Designing a minibinder against a pectinesterase inhibitor domain

The target is a pectinesterase inhibitor domain-containing protein from Nepetoideae.

Target sequence: MKIQISLILLSIMILQSDAVSSSQKDQNLIETTCKNTPDYKLCTSIIRADRGAAAADVPGLGLIVVAVVKKKTQEMLATINKQSKSAAKKLLPPLRRCKEVYKAVLEGDIPVAETAIRGNPKFAETAMADARIEANLCERAFEGVAPSPFTSQNNYVENVAAVARAIIRNLL

Starting minibinder sequence: MSFRLYRNLRYIRFLIDLARAVDDDDDDDDDDDDDDDGIISSFLHELLYLAVYGDDDDEDAFYKYFRDLLQFLVKKSKN

Predicted structure:
């Protein structure tokens, strides 16, 4: 009983030391990366929710955030398509503009960012800057027509793309 | 200049710079790459035509050519 208890306690202390050291190292990279973004809480909440964050380097952290832009863009395009089927005629032009700009994000900006982040990060940075502009253009497409139905979603995409852009700027 | 034209020219610029980067990694003076240069040139010509002269109905075609050339260049860079 005395020897078994000592081995168990030693094993616990070894496991606790390893876990604490690894957790602190991973938290330092996430924290330093996110401090250089315009929204620290959004950055850390996105990255810490991803199972690959602990093993990620700075480009990998950027890709985690880019993947959220991609997911939200896909959801937006589905919403735009659904609402376009029953929309009043006056809403069709701004809905069409929103579809155009979010297709550019999904089919242009996202592939550029994913392909370029490790080898040509300037292009990935520019792609995320464009994603912010495209989301804003969807929001503004409703000016003079109707209140935008997508204000919260457009703002979220703008903010996440800004975080991605800021992470990528560390690689320039 | 329209936002769509500006955006599409930026995508074409990225593909040009990626294509140059792939060629710079190959120091072999190998004439077998002439067919690849023809393929790349054909895609870039069509992308530029669609960017300058295309309308809203041509957007899907632009992104198809963009994805096809991007995939071609990524595969070439891995070889």
């Amino acid at each position: 009983m005395k020897i078994q208890i000592s081995l168990i306690l030693l094993s616990i202390m070894i496991l606790q030391s390893d876990a604490v050291s690894s957790s602190q190292k991973d938290q330092n990279l996430i924290e330093t990366t996110c401090k250089n973004t315009p929204d620290y809480k959004l950055c850390t909440s996105i990255i810490r929710a991803d199972r690959g964050a602990a093993a990620a380097d700075v480009p990998g952290l950027g890709l985690i955030v880019v993947a959220v832009v991609k997911k939200k863009t896909q959801e937006m395009l589905a919403t735009i398509n659904k609402q376009s089927k029953s929309a009043a005629k006056k809403l069709l032009p701004p809905l069409r503009r929103c579809k155009e700009v979010y297709k550019a994000v999904l089919e242009g900006d996202i592939p550029v960012a994913e392909t370029a982040i490790r080898g040509n990060p300037k292009f990935a940075e520019t792609a995320m800057a464009d994603a912010r502009i495209e989301a804003n253009l969807c929001e503004r497409a409703f000016e003079g027509v109707a209140p935008s139905p997508f204000t919260s979603q457009n703002n979220y995409v703008e903010n996440v793309a800004a975080v991605a852009r800021a992470i990528i700027r560390n690689l320039l | 200049m329209s936002f769509r034209l500006y955006r599409n020219l930026r995508y074409i610029r990225f593909l040009i710079d990626l294509a140059r980067a792939v060629d710079d990694d190959d120091d072999d003076d190998d004439d077998d790459d002439d067919d690849d240069d023809g393929i790349i040139s054909s895609f870039l010509h069509e992308l530029l035509y669609l960017a300058v002269y295309g309308d809203d109905d041509d957007e899907d075609a632009f992104y198809k050519y963009f994805r096809d050339l991007l995939q071609f260049l990524v595969k070439k860079s891995k070889n």

The structures and binding effects described here, however plausible, are computed predictions and have not been measured.

The first step makes three mutations in the binder: Arg7 to Gln, Asp17 to Arg and Leu70 to Tyr. This variant is predicted to bind far worse than its parent, meaning the best design so far, here the starting sequence. In the parent, Arg7 on helix 1 forms salt bridges with target Glu100 and Glu134, Asp17 rests against target Phe123, and Leu70 on helix 3 meets target Thr115. The variant has no reliable bound structure, so the loss cannot be traced to any one mutation. All three are dropped.

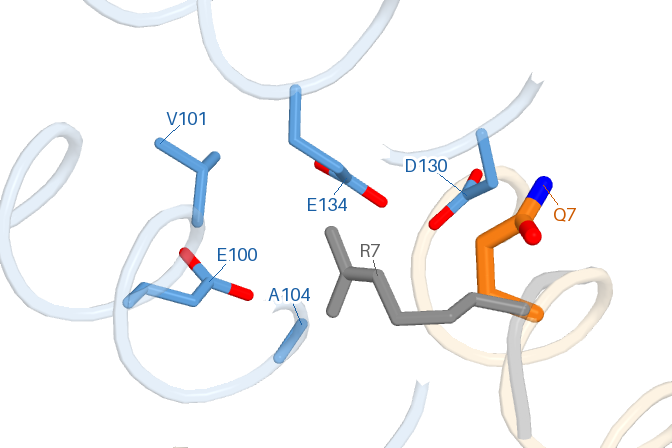
Arg7 to Gln is laid onto the parent's pose, with the old side chain gray, the new one orange, and target Glu100, Val101, Ala104, Asp130 and Glu134 blue. The close-ups each come from a single predicted structure, whose polar contacts are dashed; the discussion ignores those that don't recur across predictions.

As a result of the next mutation, Tyr11 to Phe, predicted affinity falls sharply. From helix 1, Tyr11 lies against target Gly108 and Asp109 and makes hydrogen bonds to Asp109 and the backbone of target Ala104. Phenylalanine keeps the ring and lacks only the hydroxyl, yet the binder can no longer be placed with confidence. This suggests that hydrogen bonding by the hydroxyl anchors the interface, and tyrosine stays.

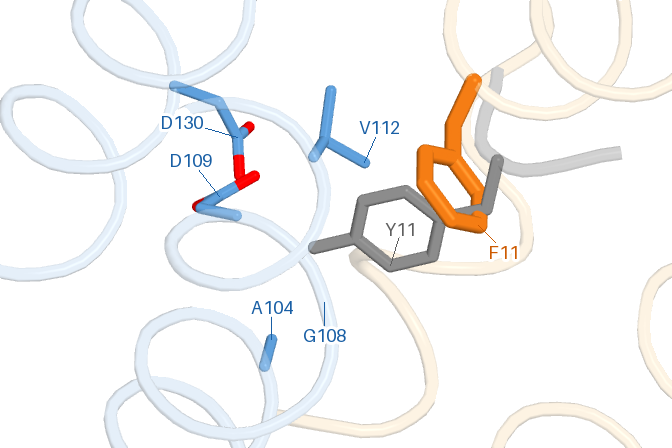
Tyr11 to Phe is overlaid on the parent's pose beside target Ala104, Gly108 and Asp109.

With Phe3 to Ala, the binder is expected to be looser than the parent. The ring of Phe3, near the start of helix 1, sits against target Leu137, whereas alanine makes no lasting contact. Its methyl group is probably too short to cover this hydrophobic spot, and the mutation is discarded.

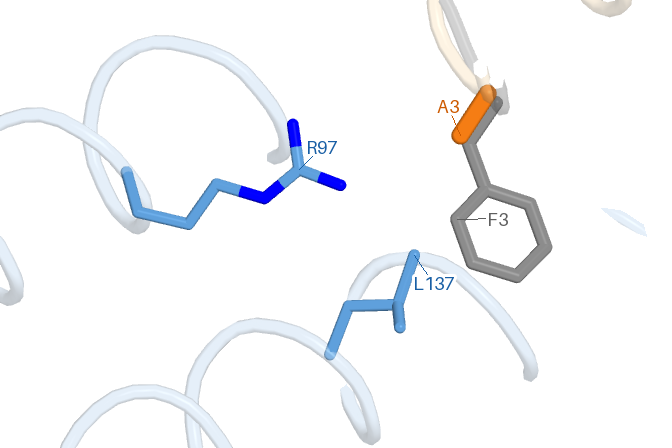
Phe3 to Ala is shown with target Arg97 and Leu137.

The binder bearing Arg7 to Lys, Asp17 to Val and Tyr63 to Asp falls far short of the parent in predicted binding. Lysine keeps the charge of Arg7 but lacks its broad guanidinium group, and valine alters the contact with target Phe123. On helix 3, aspartate replaces a ring lying across target Lys103, Ala104 and Glu107, and might repel that glutamate. No dependable complex emerges to help separate these possibilities, and the parent stands.

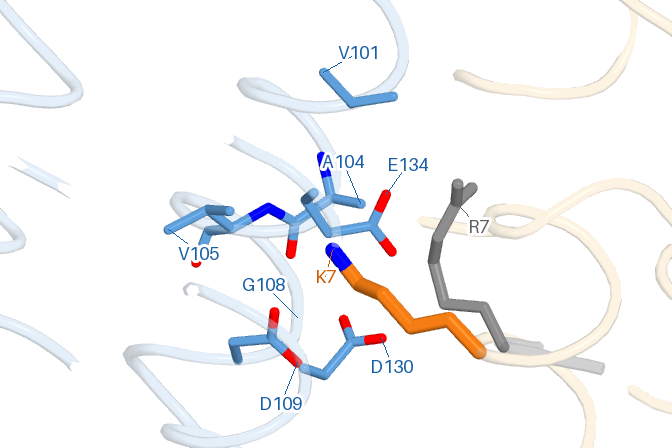
Arg7 to Lys is superimposed on the parent's pose near target Ala104, Asp109, Asp130 and Glu134.

Asp56 to Ala strengthens predicted binding to the target. Neither side chain at this helix 3 position makes a steady contact with the target, so the contacts do not explain the gain. One possibility is that a very acidic binder benefits from shedding a negative charge when it faces an acidic site. This variant becomes the parent.

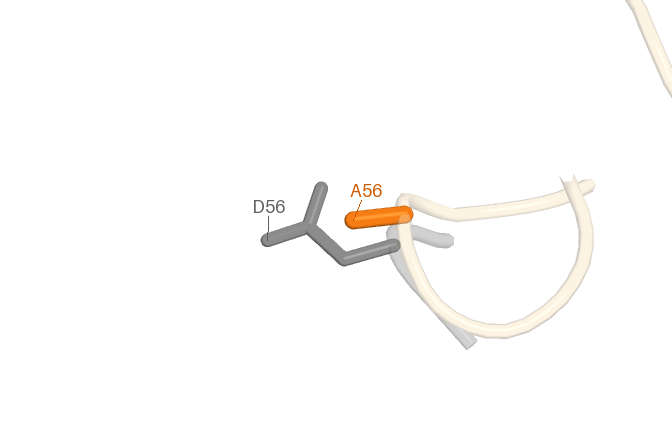
Asp56 to Ala is shown with no target residue near enough to draw.

For the Arg7 to His variant, the modelled interface is far weaker. In the current parent, Arg7 lies against target Ala104 and pairs with target Glu134. Histidine still touches Glu134 and forms a hydrogen bond to it, but the binder shifts. Binder Arg10 turns to Glu134 and gives up target Asp109, Thr126 and Asp130, while binder Phe3 picks up target Arg97 and Val101. A shorter, mostly neutral side chain seems unable to hold the original arrangement, so arginine is retained.

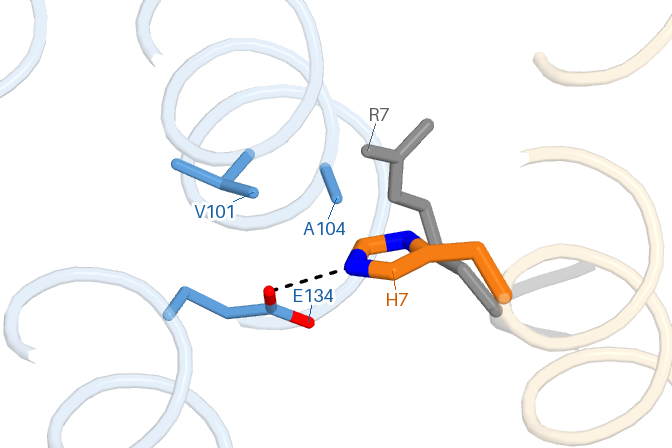
Arg7 to His is shown with the parent laid onto the new pose, beside target Val101, Ala104 and Glu134.

When Tyr11 to Glu, Asp17 to Ser and Glu59 to His are made together, computed affinity drops steeply. Glutamate removes the ring that covers target Gly108, Asp109 and Val112, and would put a negative charge beside Asp109. Serine changes the contact with target Phe123, and histidine removes a like charge near target Glu100. Position 11 is the natural suspect, given its earlier sensitivity, but the variant has no trustworthy pose and the mutations are not isolated. None is kept.

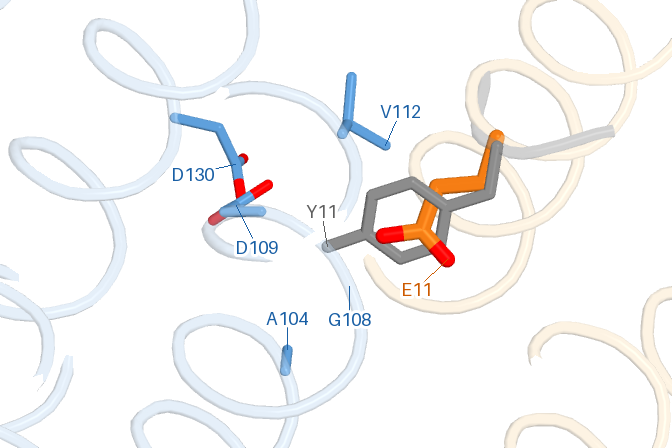
Tyr11 to Glu is placed on the parent's pose among target Ala104, Gly108, Asp109 and Val112.

With Phe43 to Tyr, predicted binding is about level with the parent's. The position is on helix 2, and neither ring engages the target steadily, so the added hydroxyl presumably has no partner there. Elsewhere, binder Tyr63 gains a contact with target Lys103 and binder Tyr11 loses one with target Val112. The parent is unchanged.

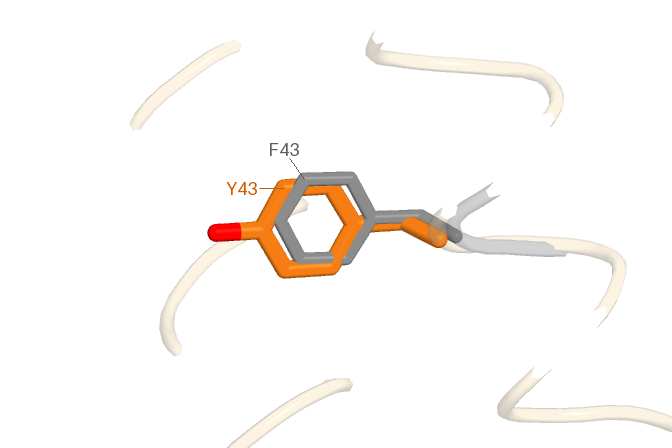
Phe43 to Tyr appears with no target residue within drawing range.

The binder carrying Arg4 to Gln, Arg13 to Pro and Phe66 to Met is predicted to perform far below the parent. Glutamine cannot reproduce the salt bridge from Arg4 to target Glu100. Proline replaces a residue resting on target Phe123 and, lacking a backbone amide hydrogen, may disrupt helix 1. Phe66, on helix 3, only grazes the target around Pro111 and Val112. The binding mode becomes uncertain, the cause stays unresolved, and the set is rejected.

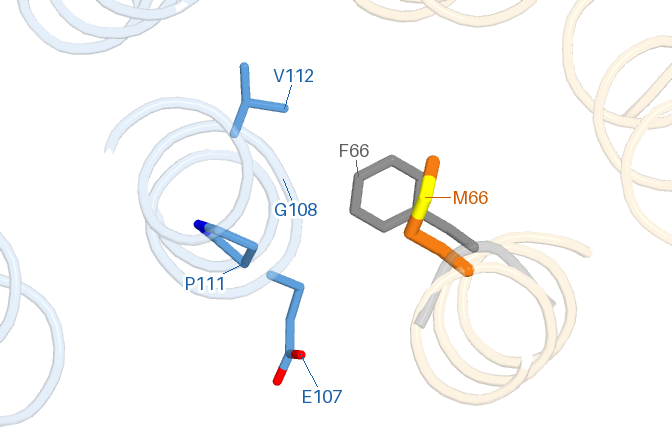
Phe66 to Met is laid onto the parent's pose near target Glu107, Gly108, Pro111 and Val112.

Arg7 to Phe greatly weakens predicted binding. A phenyl ring might cover target Ala104, but it cannot form the salt bridge with target Glu134, and no convincing bound arrangement is found. Together with the histidine result, this suggests that the position needs both reach and positive charge. Arg7 remains.

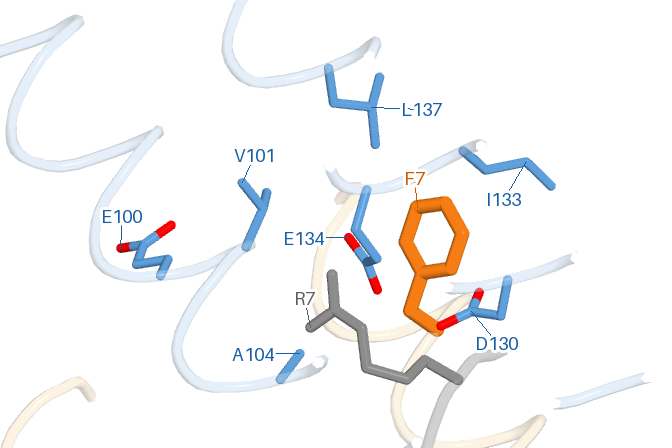
Arg7 to Phe is shown among target Glu100, Ala104, Asp130, Glu134 and Leu137.

For the Phe14 to Ile variant, the interface is predicted to be weaker. Phe14 projects from helix 1 into a largely hydrophobic patch formed by target Val112, Thr115, Ala116 and Phe123, while isoleucine merely brushes target Phe123 and Thr126. Binder Arg10 also trades its usual partners for target Glu134. Hydrophobicity alone is apparently not enough, and the patch seems to need the size and flat face of a ring. Phenylalanine is kept.

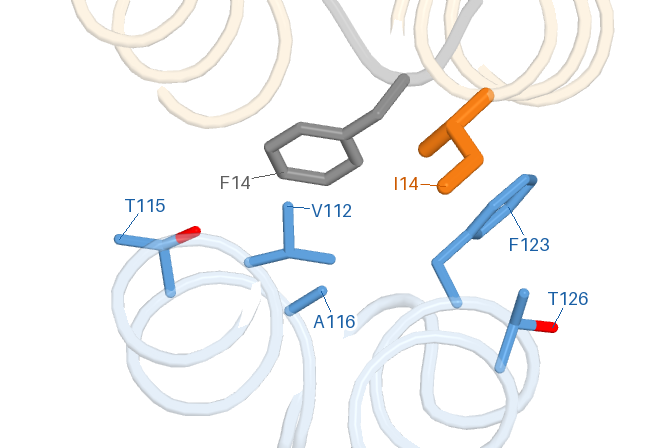
Phe14 to Ile is shown against target Val112, Thr115, Ala116, Phe123 and Thr126.

As a result of Phe3 to His, Asp17 to Ser and Leu18 to Phe, all on helix 1, predicted affinity increases. His3 preserves the contact with target Leu137 and adds packing and a hydrogen bond with target Glu134. Ser17 stays against target Phe123 and gains a hydrogen bond to target Asn120. Phe18 settles onto target Thr115, which leucine hardly reaches. On helix 3, binder Tyr63 and Phe66 gain packing against target Lys103 and Val112, respectively.

Each mutation has a plausible benefit: a ring that can also bond to an acid, a small hydroxyl beside an amide, and a larger surface to close a gap. Because they arrive together, none can take the credit alone. All three join Ala56 in the new parent.

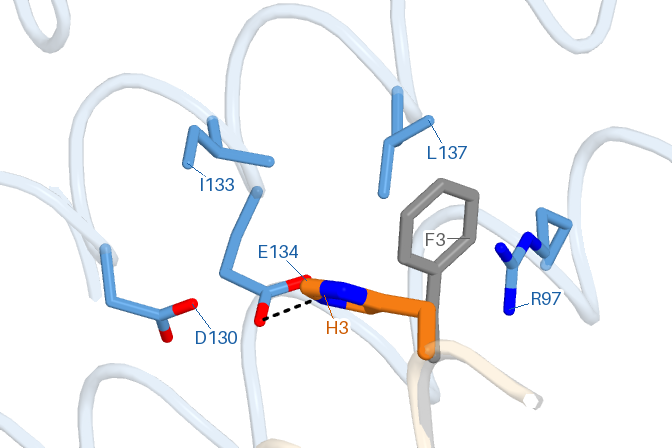
Phe3 to His is shown with target Arg97, Asp130, Ile133, Glu134 and Leu137.

With Tyr11 to Phe made on this parent, the binder is expected to be far looser. Tyr11 still makes hydrogen bonds to target Asp109 and the backbone of target Ala104, and removing its hydroxyl again leaves no reliable pose. The new contacts elsewhere evidently cannot compensate, so tyrosine is retained.

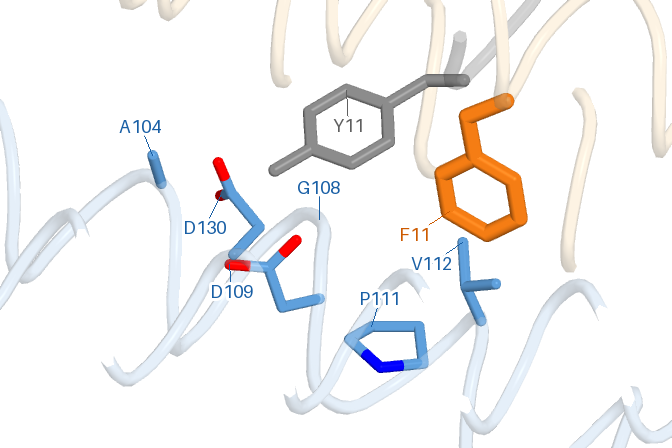
Tyr11 to Phe is overlaid on the parent's pose by target Ala104, Gly108, Asp109 and Val112.

The binder bearing Val74 to Ile performs like the parent in predicted binding. Both side chains only skim target Thr115 from helix 3. The extra carbon probably buries little more surface at this edge of the interface, and the mutation is not carried forward.

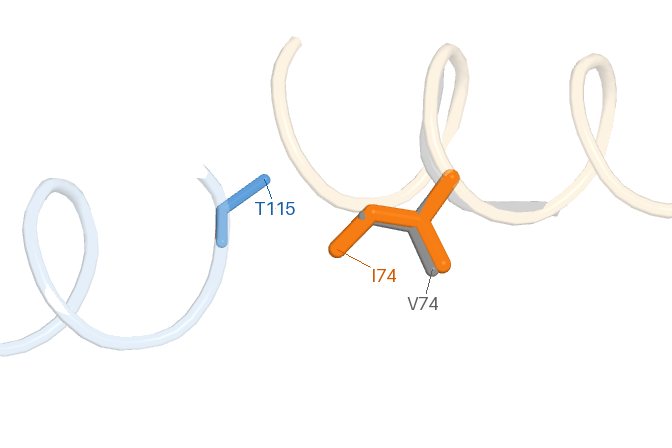
Val74 to Ile is shown beside target Thr115.

Arg13 to Asp leaves predicted binding essentially unchanged. Arginine makes only glancing contact with target Phe123 in this parent, and aspartate packs against that ring. Tolerance of a charge reversal suggests that charge matters little here, even though the position shares a helix with Arg7. The parent keeps Arg13.

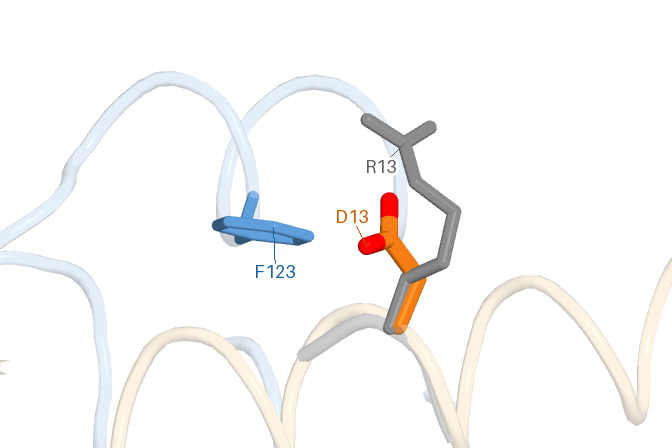
Arg13 to Asp is shown next to target Phe123.

The Ala21 to Gln variant is modelled to bind about as well as the parent. Alanine, far along helix 1, has no persistent target contact, and the longer glutamine just reaches target Gly119. So slight a touch, without a hydrogen bond, seems to add little, and alanine stays.

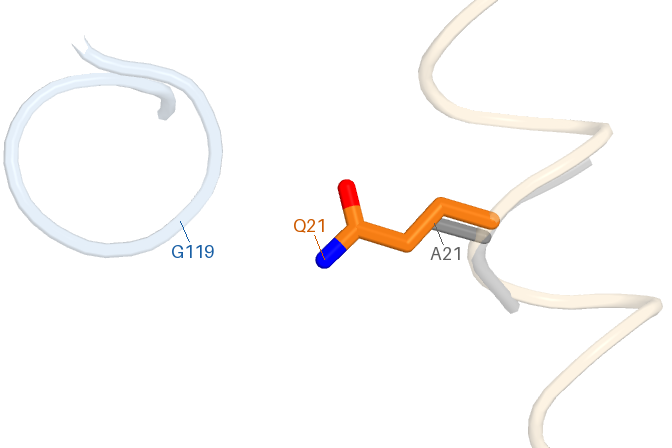
Ala21 to Gln is shown near target Gly119.

After Tyr63 to His, computed affinity holds. The smaller ring still lies on target Ala104 and Glu107 but loses target Lys103. Binder Leu70 also leaves target Thr115, and binder Arg4 comes near the like charge of target Arg97. Either ring appears adequate for this surface, and the mutation is not adopted.

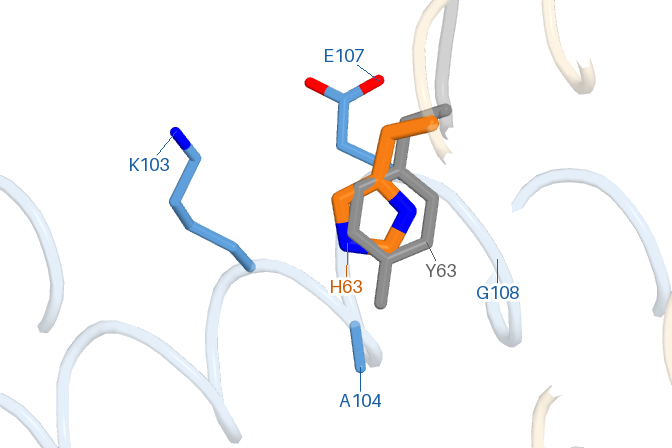
Tyr63 to His is shown with target Lys103, Ala104, Glu107 and Gly108.

A step combining Arg10 to Phe, Tyr11 to Phe and Asp32 to Asn gives a binder predicted to be far looser than the parent. Phenylalanine cannot replace the salt bridges from Arg10 to target Asp109 and Asp130, and the Tyr11 hydroxyl is lost beside it. Asp32, on helix 2, has no stable target contact to lose. The variant cannot be positioned reliably and is discarded. Since Tyr11 to Phe causes a large loss alone, this step says little about the other two mutations.

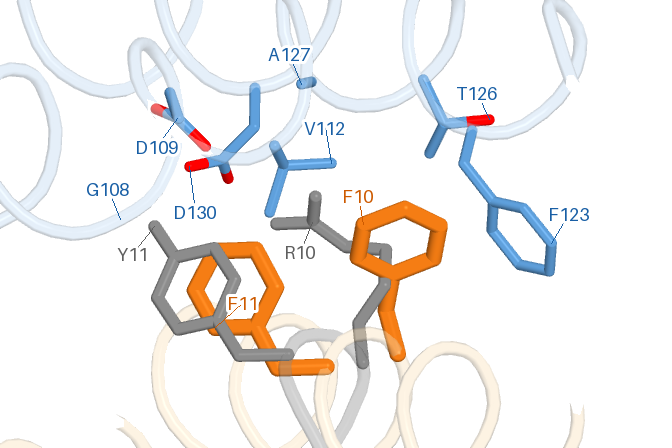
Tyr11 to Phe and Arg10 to Phe are shown with target Asp109, Val112, Phe123, Thr126 and Asp130.

The best design overall carries Phe3 to His, Asp17 to Ser, Leu18 to Phe and Asp56 to Ala. It is predicted to bind far better than the starting design, and its interface is modelled with confidence.

Final sequence: MSHRLYRNLRYIRFLISFARAVDDDDDDDDDDDDDDDGIISSFLHELLYLAVYGDADDEDAFYKYFRDLLQFLVKKSKN

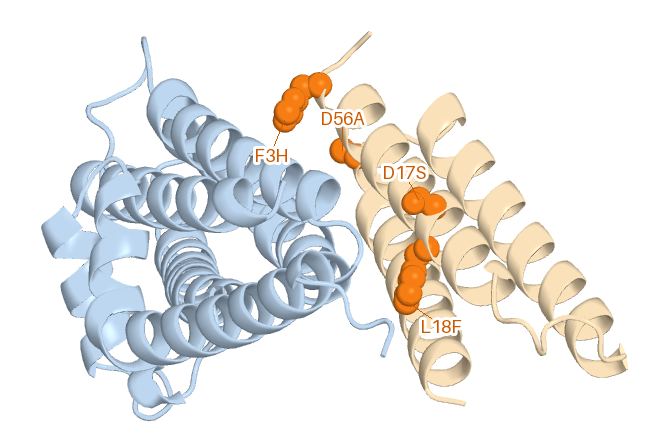
The whole final complex is shown with the target pale blue, the binder pale orange, and the side chains that differ from the start as orange spheres.

Against this target, the predictions favor a helix that combines positive charges with aromatic rings. The clearest preferences are binder Arg7 for target Glu134, binder Tyr11 with its hydroxyl for target Asp109 and the Ala104 backbone, and binder Phe14 for the patch around target Val112 and Phe123. Binder Arg4 and Arg10 pair with further target acids, although neither is tested alone. Around this core, the predictions favor a ring at binder position 3 against target Leu137, with His3, Ser17 and Phe18 beneficial as a group.

Helix 3 supports the modelled interface through a tyrosine or histidine ring at position 63, packing by Phe66 and Leu70, and salt bridges from Asp60 and Arg67 to target Lys103 and Glu107. Alanine is favored over aspartate at binder position 56, while the single mutations tried at 13, 21, 43 and 74 make little difference. The predictions argue against replacing Arg7, removing the Tyr11 hydroxyl, or exchanging the rings at 3 and 14 for smaller aliphatic side chains. Proline within helix 1 and new acids facing the target's carboxylates also look unfavorable, though that evidence comes only from combined mutations.